Client: The target is a bacterial PIN domain-containing protein: MSKTLALDTNILVRAVLGDKVSNLLEKYNNNCQFLTPNNCYQELERHLPQILQKRKFQSDISSQAIADLAKIVIPITEEDYLQYKNEAQRRIKVRDPNDWEVVALAMHFDCPIWTEDKDFFGIGIATWNSQNVEIYLMQ

The starting antibody Fv is: VH: QVQLVQSGAEVKKPGASVKVSCKASGYSDAVLLQNWVRQAPGQGLEWMGEIILNDGYSYYDEKFQGRVTMTRDTSISTAYMELSRLRSDDTAVYYCARDEVSEETDFNYWGQGTTVTVSS VL: DIQMTQSPSFLSASVGDRVTITCRASQSIDDSLAWYQQKPEKAPKRLIYKASTLDSGVPSRFSGSGSGTEFTLTISSLQPEDFATYYCQQEYNRFLTFGQGTKLEIK

Consultant: All structures and binding outcomes here are computer predictions, not measurements.

Client: Numbering each chain sequentially, what does heavy N54L + heavy E103L + light E91H do?

Consultant: Predicted affinity decreases sharply. Originally, light E91 forms a salt bridge with target K54, while heavy N54 and E103 only graze target H47 and Q50, respectively. The mutant has no reliable pose. Losing the salt bridge is a plausible cause, but the mutations are not tested separately.

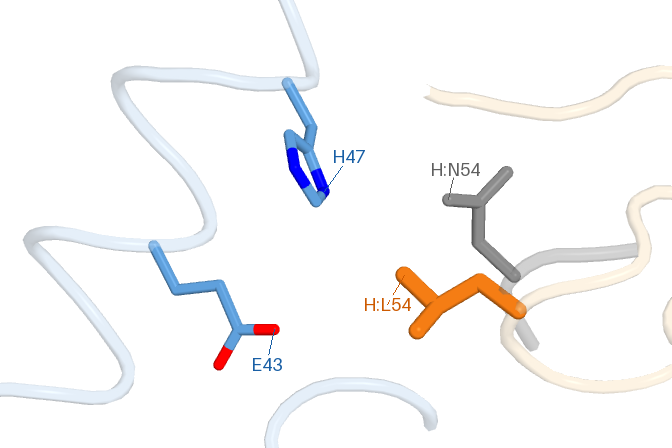
Heavy N54L overlaid on the earlier pose near target E43 and H47, with the old side chain gray, the new one orange and target residues blue. Here and below, any dashes link polar atoms that lie close in one sampled model; only those that persist from model to model count as bonds in the text.

Client: What about heavy G56I?

Consultant: It is computed to be strongly unfavorable. Heavy G56 hydrogen-bonds through its backbone to target R14, and with isoleucine the antibody cannot be placed with confidence. This loop may need glycine's small size or its backbone flexibility.

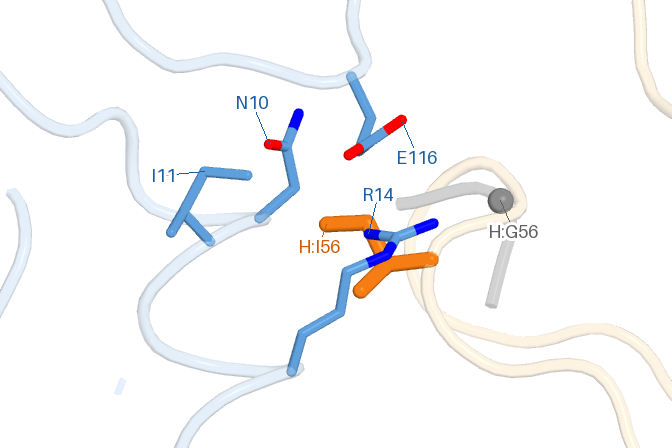
Heavy G56I on the earlier pose, near target N10, I11, R14 and E116.

Client: And heavy D55Y + heavy Y57F + light N93Y?

Consultant: Predicted affinity increases greatly, making this the best design so far. Heavy Y55 gives up aspartate's salt bridge to target R14 but keeps the backbone hydrogen bond to it and the packing against N10 and V13. It also reaches target T9, E43 and H47, hydrogen-bonding to the latter two, as suits a broad ring with a polar tip.

Heavy F57 stays against target L17 and exchanges contact with target F57 for R14. Light Y93, like the asparagine before it, only brushes the region around target K56. Heavy Y55 changes the contacts most visibly, but the gain belongs to the set, and all three mutations carry forward.

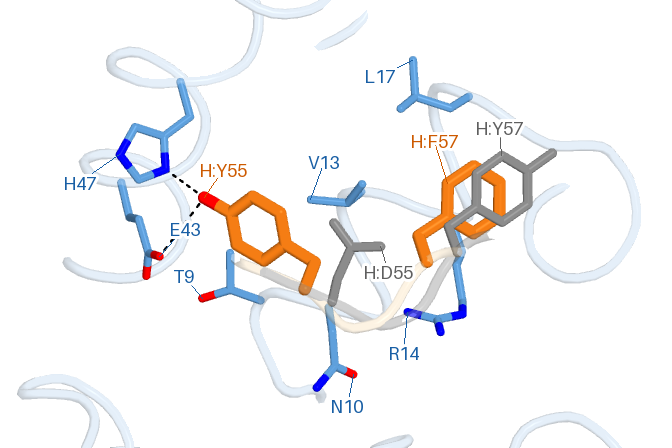
Heavy D55Y + heavy Y57F with target T9, N10, V13, R14, L17, E43 and H47.

Client: From there, how does heavy V31Y + heavy Y55Q + heavy F57E fare?

Consultant: It is computed to be highly unfavorable, and no dependable pose emerges. Heavy V31 normally nestles against target H47, Q50 and I51, where tyrosine may be too large. The mutant also removes the rings at heavy 55 and 57 and puts a charge near hydrophobic target L17. Any of these could contribute.

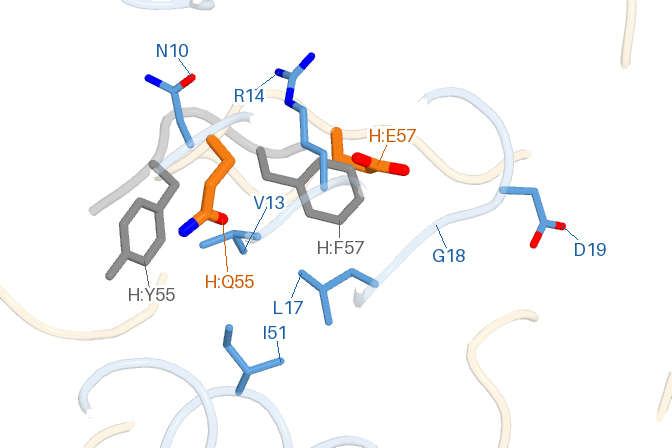
Heavy Y55Q + heavy F57E with target residues including N10, V13, R14 and L17.

Client: What happens with heavy N54H?

Consultant: Predicted affinity decreases. The asparagine hardly reaches target H47, whereas histidine gains a hydrogen bond to target E43. The contacts don't explain the decline.

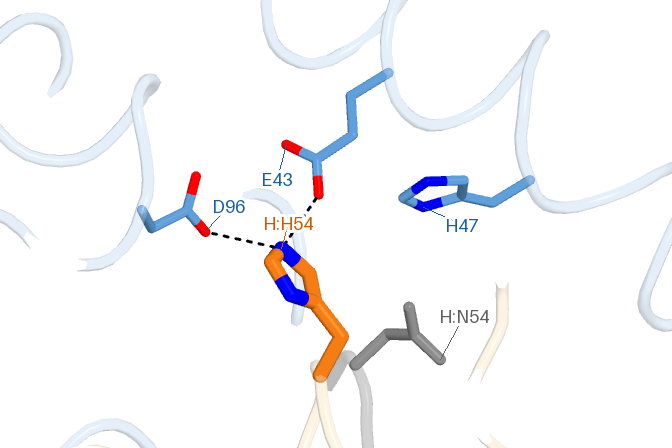
Heavy N54H with target E43, H47 and D96.

Client: And heavy E50R?

Consultant: This charge reversal is computed to be unfavorable. Heavy E50 forms a salt bridge with target R55, while arginine finds no lasting partner and probably repels it. Heavy V101 gains contact with target Q50, but heavy L33, Y59 and D99 lose their packing against target R55, F57 and K54, respectively.

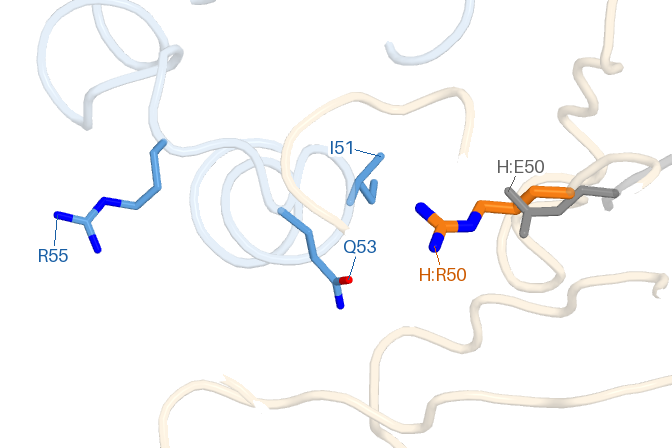
Heavy E50R with target I51, Q53 and R55.

Client: How about light R94W?

Consultant: Predicted affinity decreases. Light R94 lies against target F57 and shares a backbone hydrogen bond with target K56; tryptophan merely skims target R55. Light D30 and D31 gain salt bridges to target K56, but heavy D99 loses its bridge to target R55, and some heavy-chain packing goes too. The rearrangement seems to cost more than it returns.

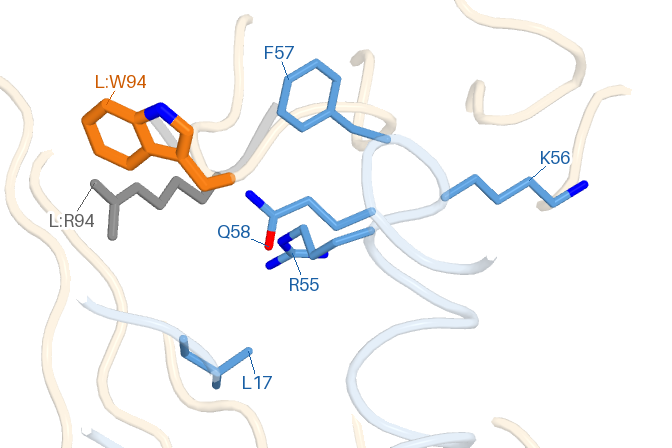
Light R94W with target L17, R55, K56, F57 and Q58.

Client: What does heavy F57Q + heavy S102N + light L96Y give?

Consultant: A large decrease in predicted affinity. Beforehand, heavy F57 rests against target R14 and L17, light L96 meets target R55, and heavy S102 scarcely touches target Q50. The mutant's placement is uncertain, so lost hydrophobic packing or crowding near target R55 are only possibilities.

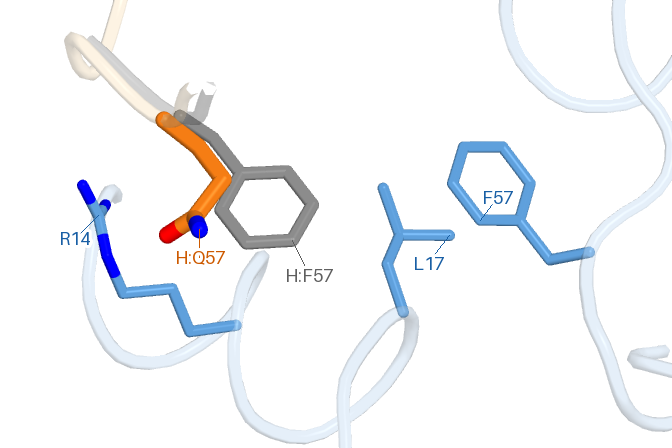
Heavy F57Q on the earlier pose, near target R14, L17 and F57.

Client: And heavy I52L + heavy F57W + heavy S102Y?

Consultant: That mutant is computed to be very unfavorable. The pose shifts, and heavy L52 loses isoleucine's contact with target I51. Heavy W57 leaves target R14 and L17 to graze target F57, while heavy 102 trades a faint contact with target Q50 for one with R14. Heavy Y55 and G56 also lose their backbone hydrogen bonds to target R14. This suggests that shape matters here as well as hydrophobicity.

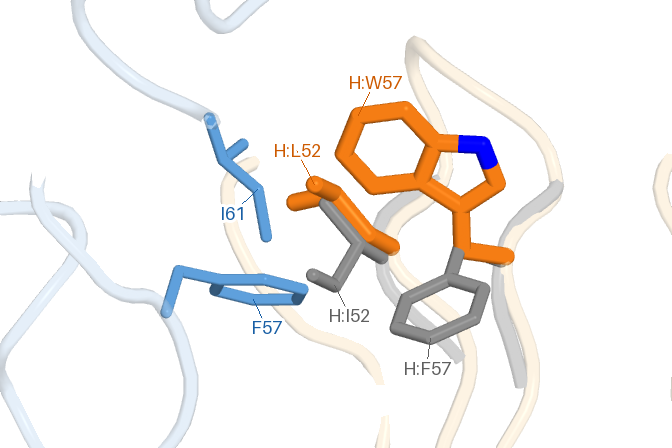
Heavy F57W + heavy I52L near target F57 and I61, with the old binder overlaid on the new pose.

Client: What about heavy L33Y + heavy Y59M + light L96Y?

Consultant: Predicted affinity decreases steeply. Heavy Y33 keeps leucine's packing against target K54 and R55 and adds a hydrogen bond to the backbone of target Q50. However, heavy M59 loses tyrosine's contact with target F57, light Y96 largely withdraws from target R55, and light Y92 loses its backbone bond to target K56. Heavy D73 also nears the like-charged target D119. No single mutation can be blamed.

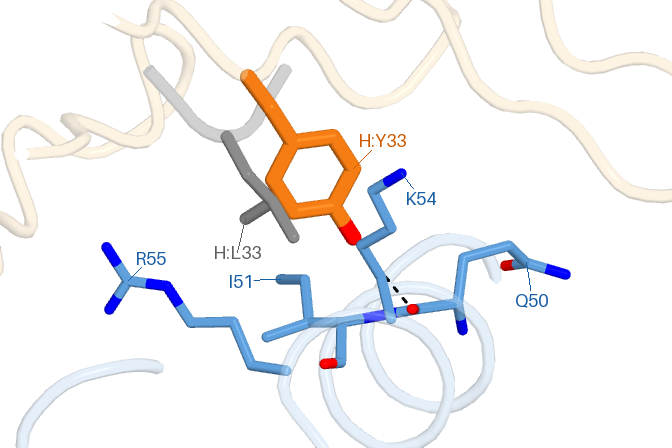
Heavy L33Y with target Q50, I51, K54 and R55.

Client: How does light Y92I do?

Consultant: It is computed to be favorable and joins the best design so far. Light I92 gives up the backbone hydrogen bond to target K56, but still packs against it and now also meets target Q58. Light D30 gains packing and a salt bridge with target K56, and heavy D106 settles against target K54, although heavy Y59 loses its packing with target F57. The smaller side chain may let neighboring residues fit better around these lysines.

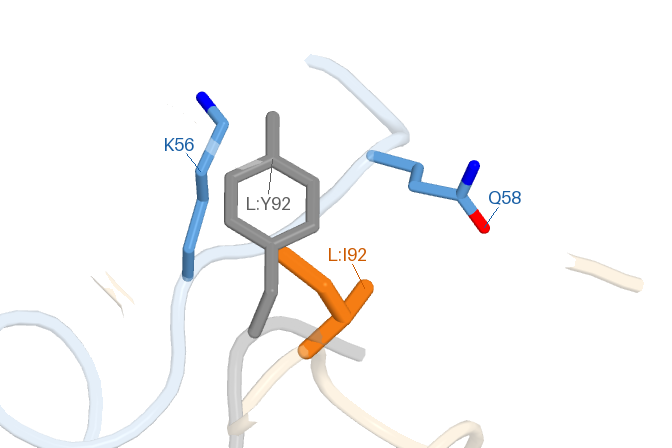
Light Y92I with target K56 and Q58.

Client: On that background, what of heavy I52R + heavy S102T + light K50D?

Consultant: Predicted affinity decreases greatly, with no trustworthy pose to inspect. Heavy I52 had packed against target I51, light K50 had hydrogen-bonded to the backbone of target Q53, and heavy S102 was peripheral. Arginine probably suits that hydrophobic spot poorly, and aspartate cannot replace lysine as a hydrogen-bond donor, but their effects can't be separated.

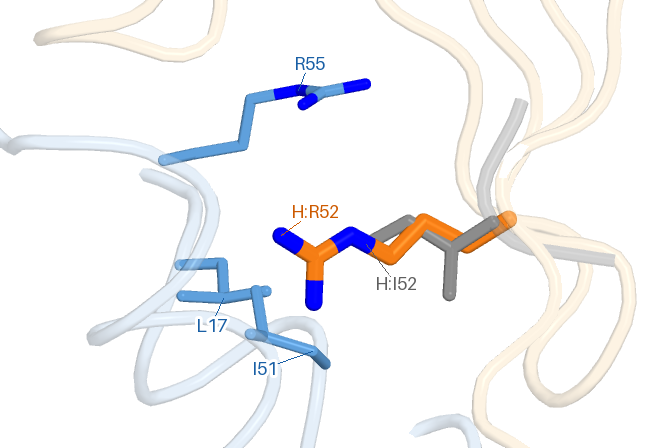
Heavy I52R on the earlier pose, near target L17, I51 and R55.

Client: And heavy F57R?

Consultant: The mutation is computed to be strongly unfavorable. Arginine still touches target R14, but brings positive charges together and loses phenylalanine's packing against target L17. Light-chain contacts with target Q53 and K56 also disappear. Repulsion and lost hydrophobic contact are likely causes. The latter would also fit the glutamate, glutamine and tryptophan mutants, though those carry other mutations.

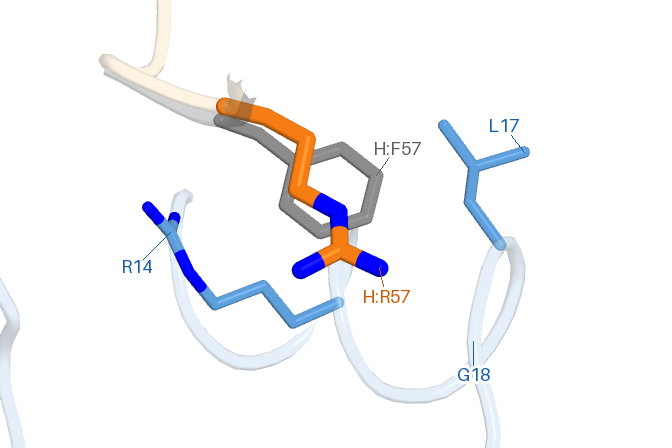
Heavy F57R with target R14, L17 and G18.

Client: What does the reversion light Y93N do?

Consultant: Predicted affinity decreases. Although marginal when introduced, light Y93 is well engaged in the best design so far: it packs against target L17 and F57 and hydrogen-bonds to the backbones of target L17 and K56. Asparagine only brushes target R55 and K56. Some earlier contacts return, including heavy Y59 against target F57, while others go, including light K50's bond to target Q53. This isolates a benefit of tyrosine, at least alongside light I92.

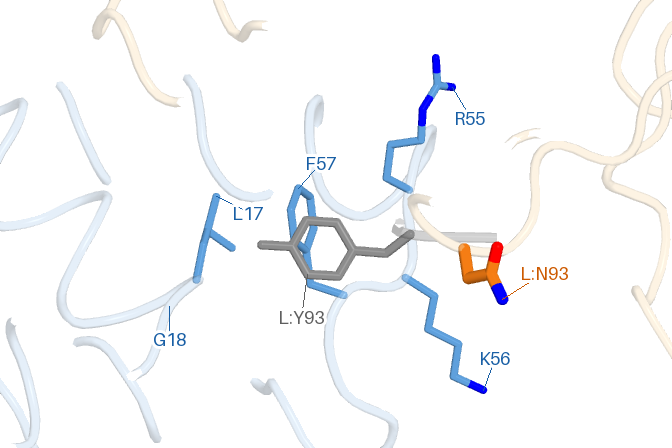
Light Y93N with target L17, G18, R55, K56 and F57.

Client: And heavy I52P + heavy Y59K + light F95W?

Consultant: The combination is computed to be highly unfavorable, and its binding geometry is unresolved. Beforehand, heavy I52 meets target I51, light F95 meets target Q58, and heavy Y59 just grazes target R55. Proline might distort the loop, lysine adds positive charge near an arginine, and tryptophan might not fit.

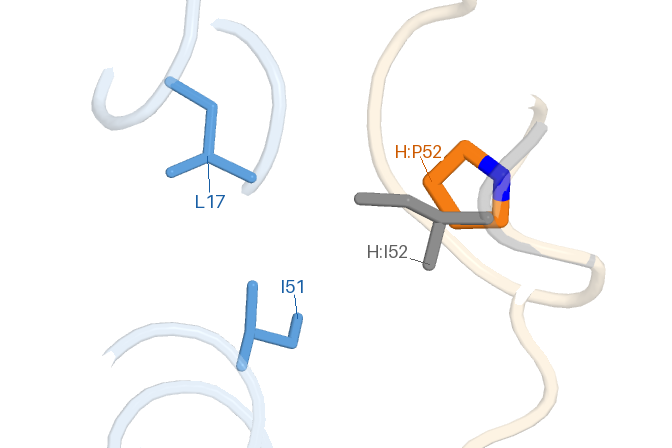
Heavy I52P on the earlier pose, near target L17 and I51.

Client: Which design comes out best overall?

Consultant: Heavy D55Y + heavy Y57F + light Y92I + light N93Y, with a confidently modelled interface and a large increase in predicted affinity over the start: VH: QVQLVQSGAEVKKPGASVKVSCKASGYSDAVLLQNWVRQAPGQGLEWMGEIILNYGFSYYDEKFQGRVTMTRDTSISTAYMELSRLRSDDTAVYYCARDEVSEETDFNYWGQGTTVTVSS VL: DIQMTQSPSFLSASVGDRVTITCRASQSIDDSLAWYQQKPEKAPKRLIYKASTLDSGVPSRFSGSGSGTEFTLTISSLQPEDFATYYCQQEIYRFLTFGQGTKLEIK

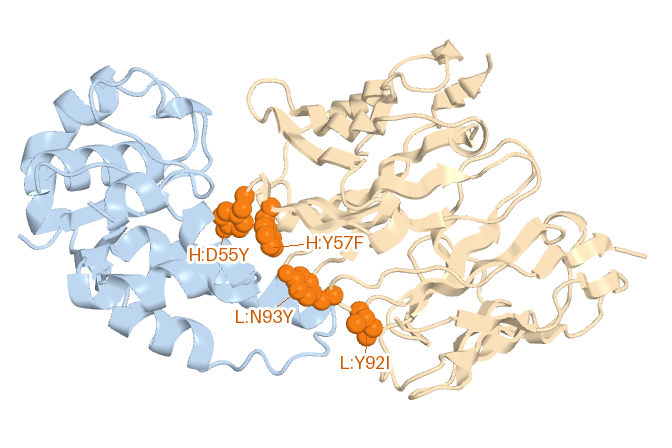
The whole final complex, with the target pale blue, the binder pale orange and side chains that differ from the start as orange spheres.

Client: So what does this target want from a binder?

Consultant: The predictions favor acidic side chains around target K54, R55 and K56, supplied by heavy E50, D99 and D106 and light D30 and E91. Aliphatic side chains at heavy 31, 33, 52 and 101 and light 92 and 96 provide the surrounding packing, though of these only light 92 is tested alone.

They also favor tyrosines that both pack and hydrogen-bond: heavy Y55 by target E43 and H47, and light Y93 by target L17 and F57. Beside target R14 and L17, they prefer glycine at heavy 56 and phenylalanine at heavy 57.

They disfavor arginine at heavy 50 or 57, where it faces target arginines, along with isoleucine at heavy 56, histidine at heavy 54 and tryptophan at light 94. Replacing heavy I52 or enlarging light L96 also looks risky, although that evidence comes only from combined mutations.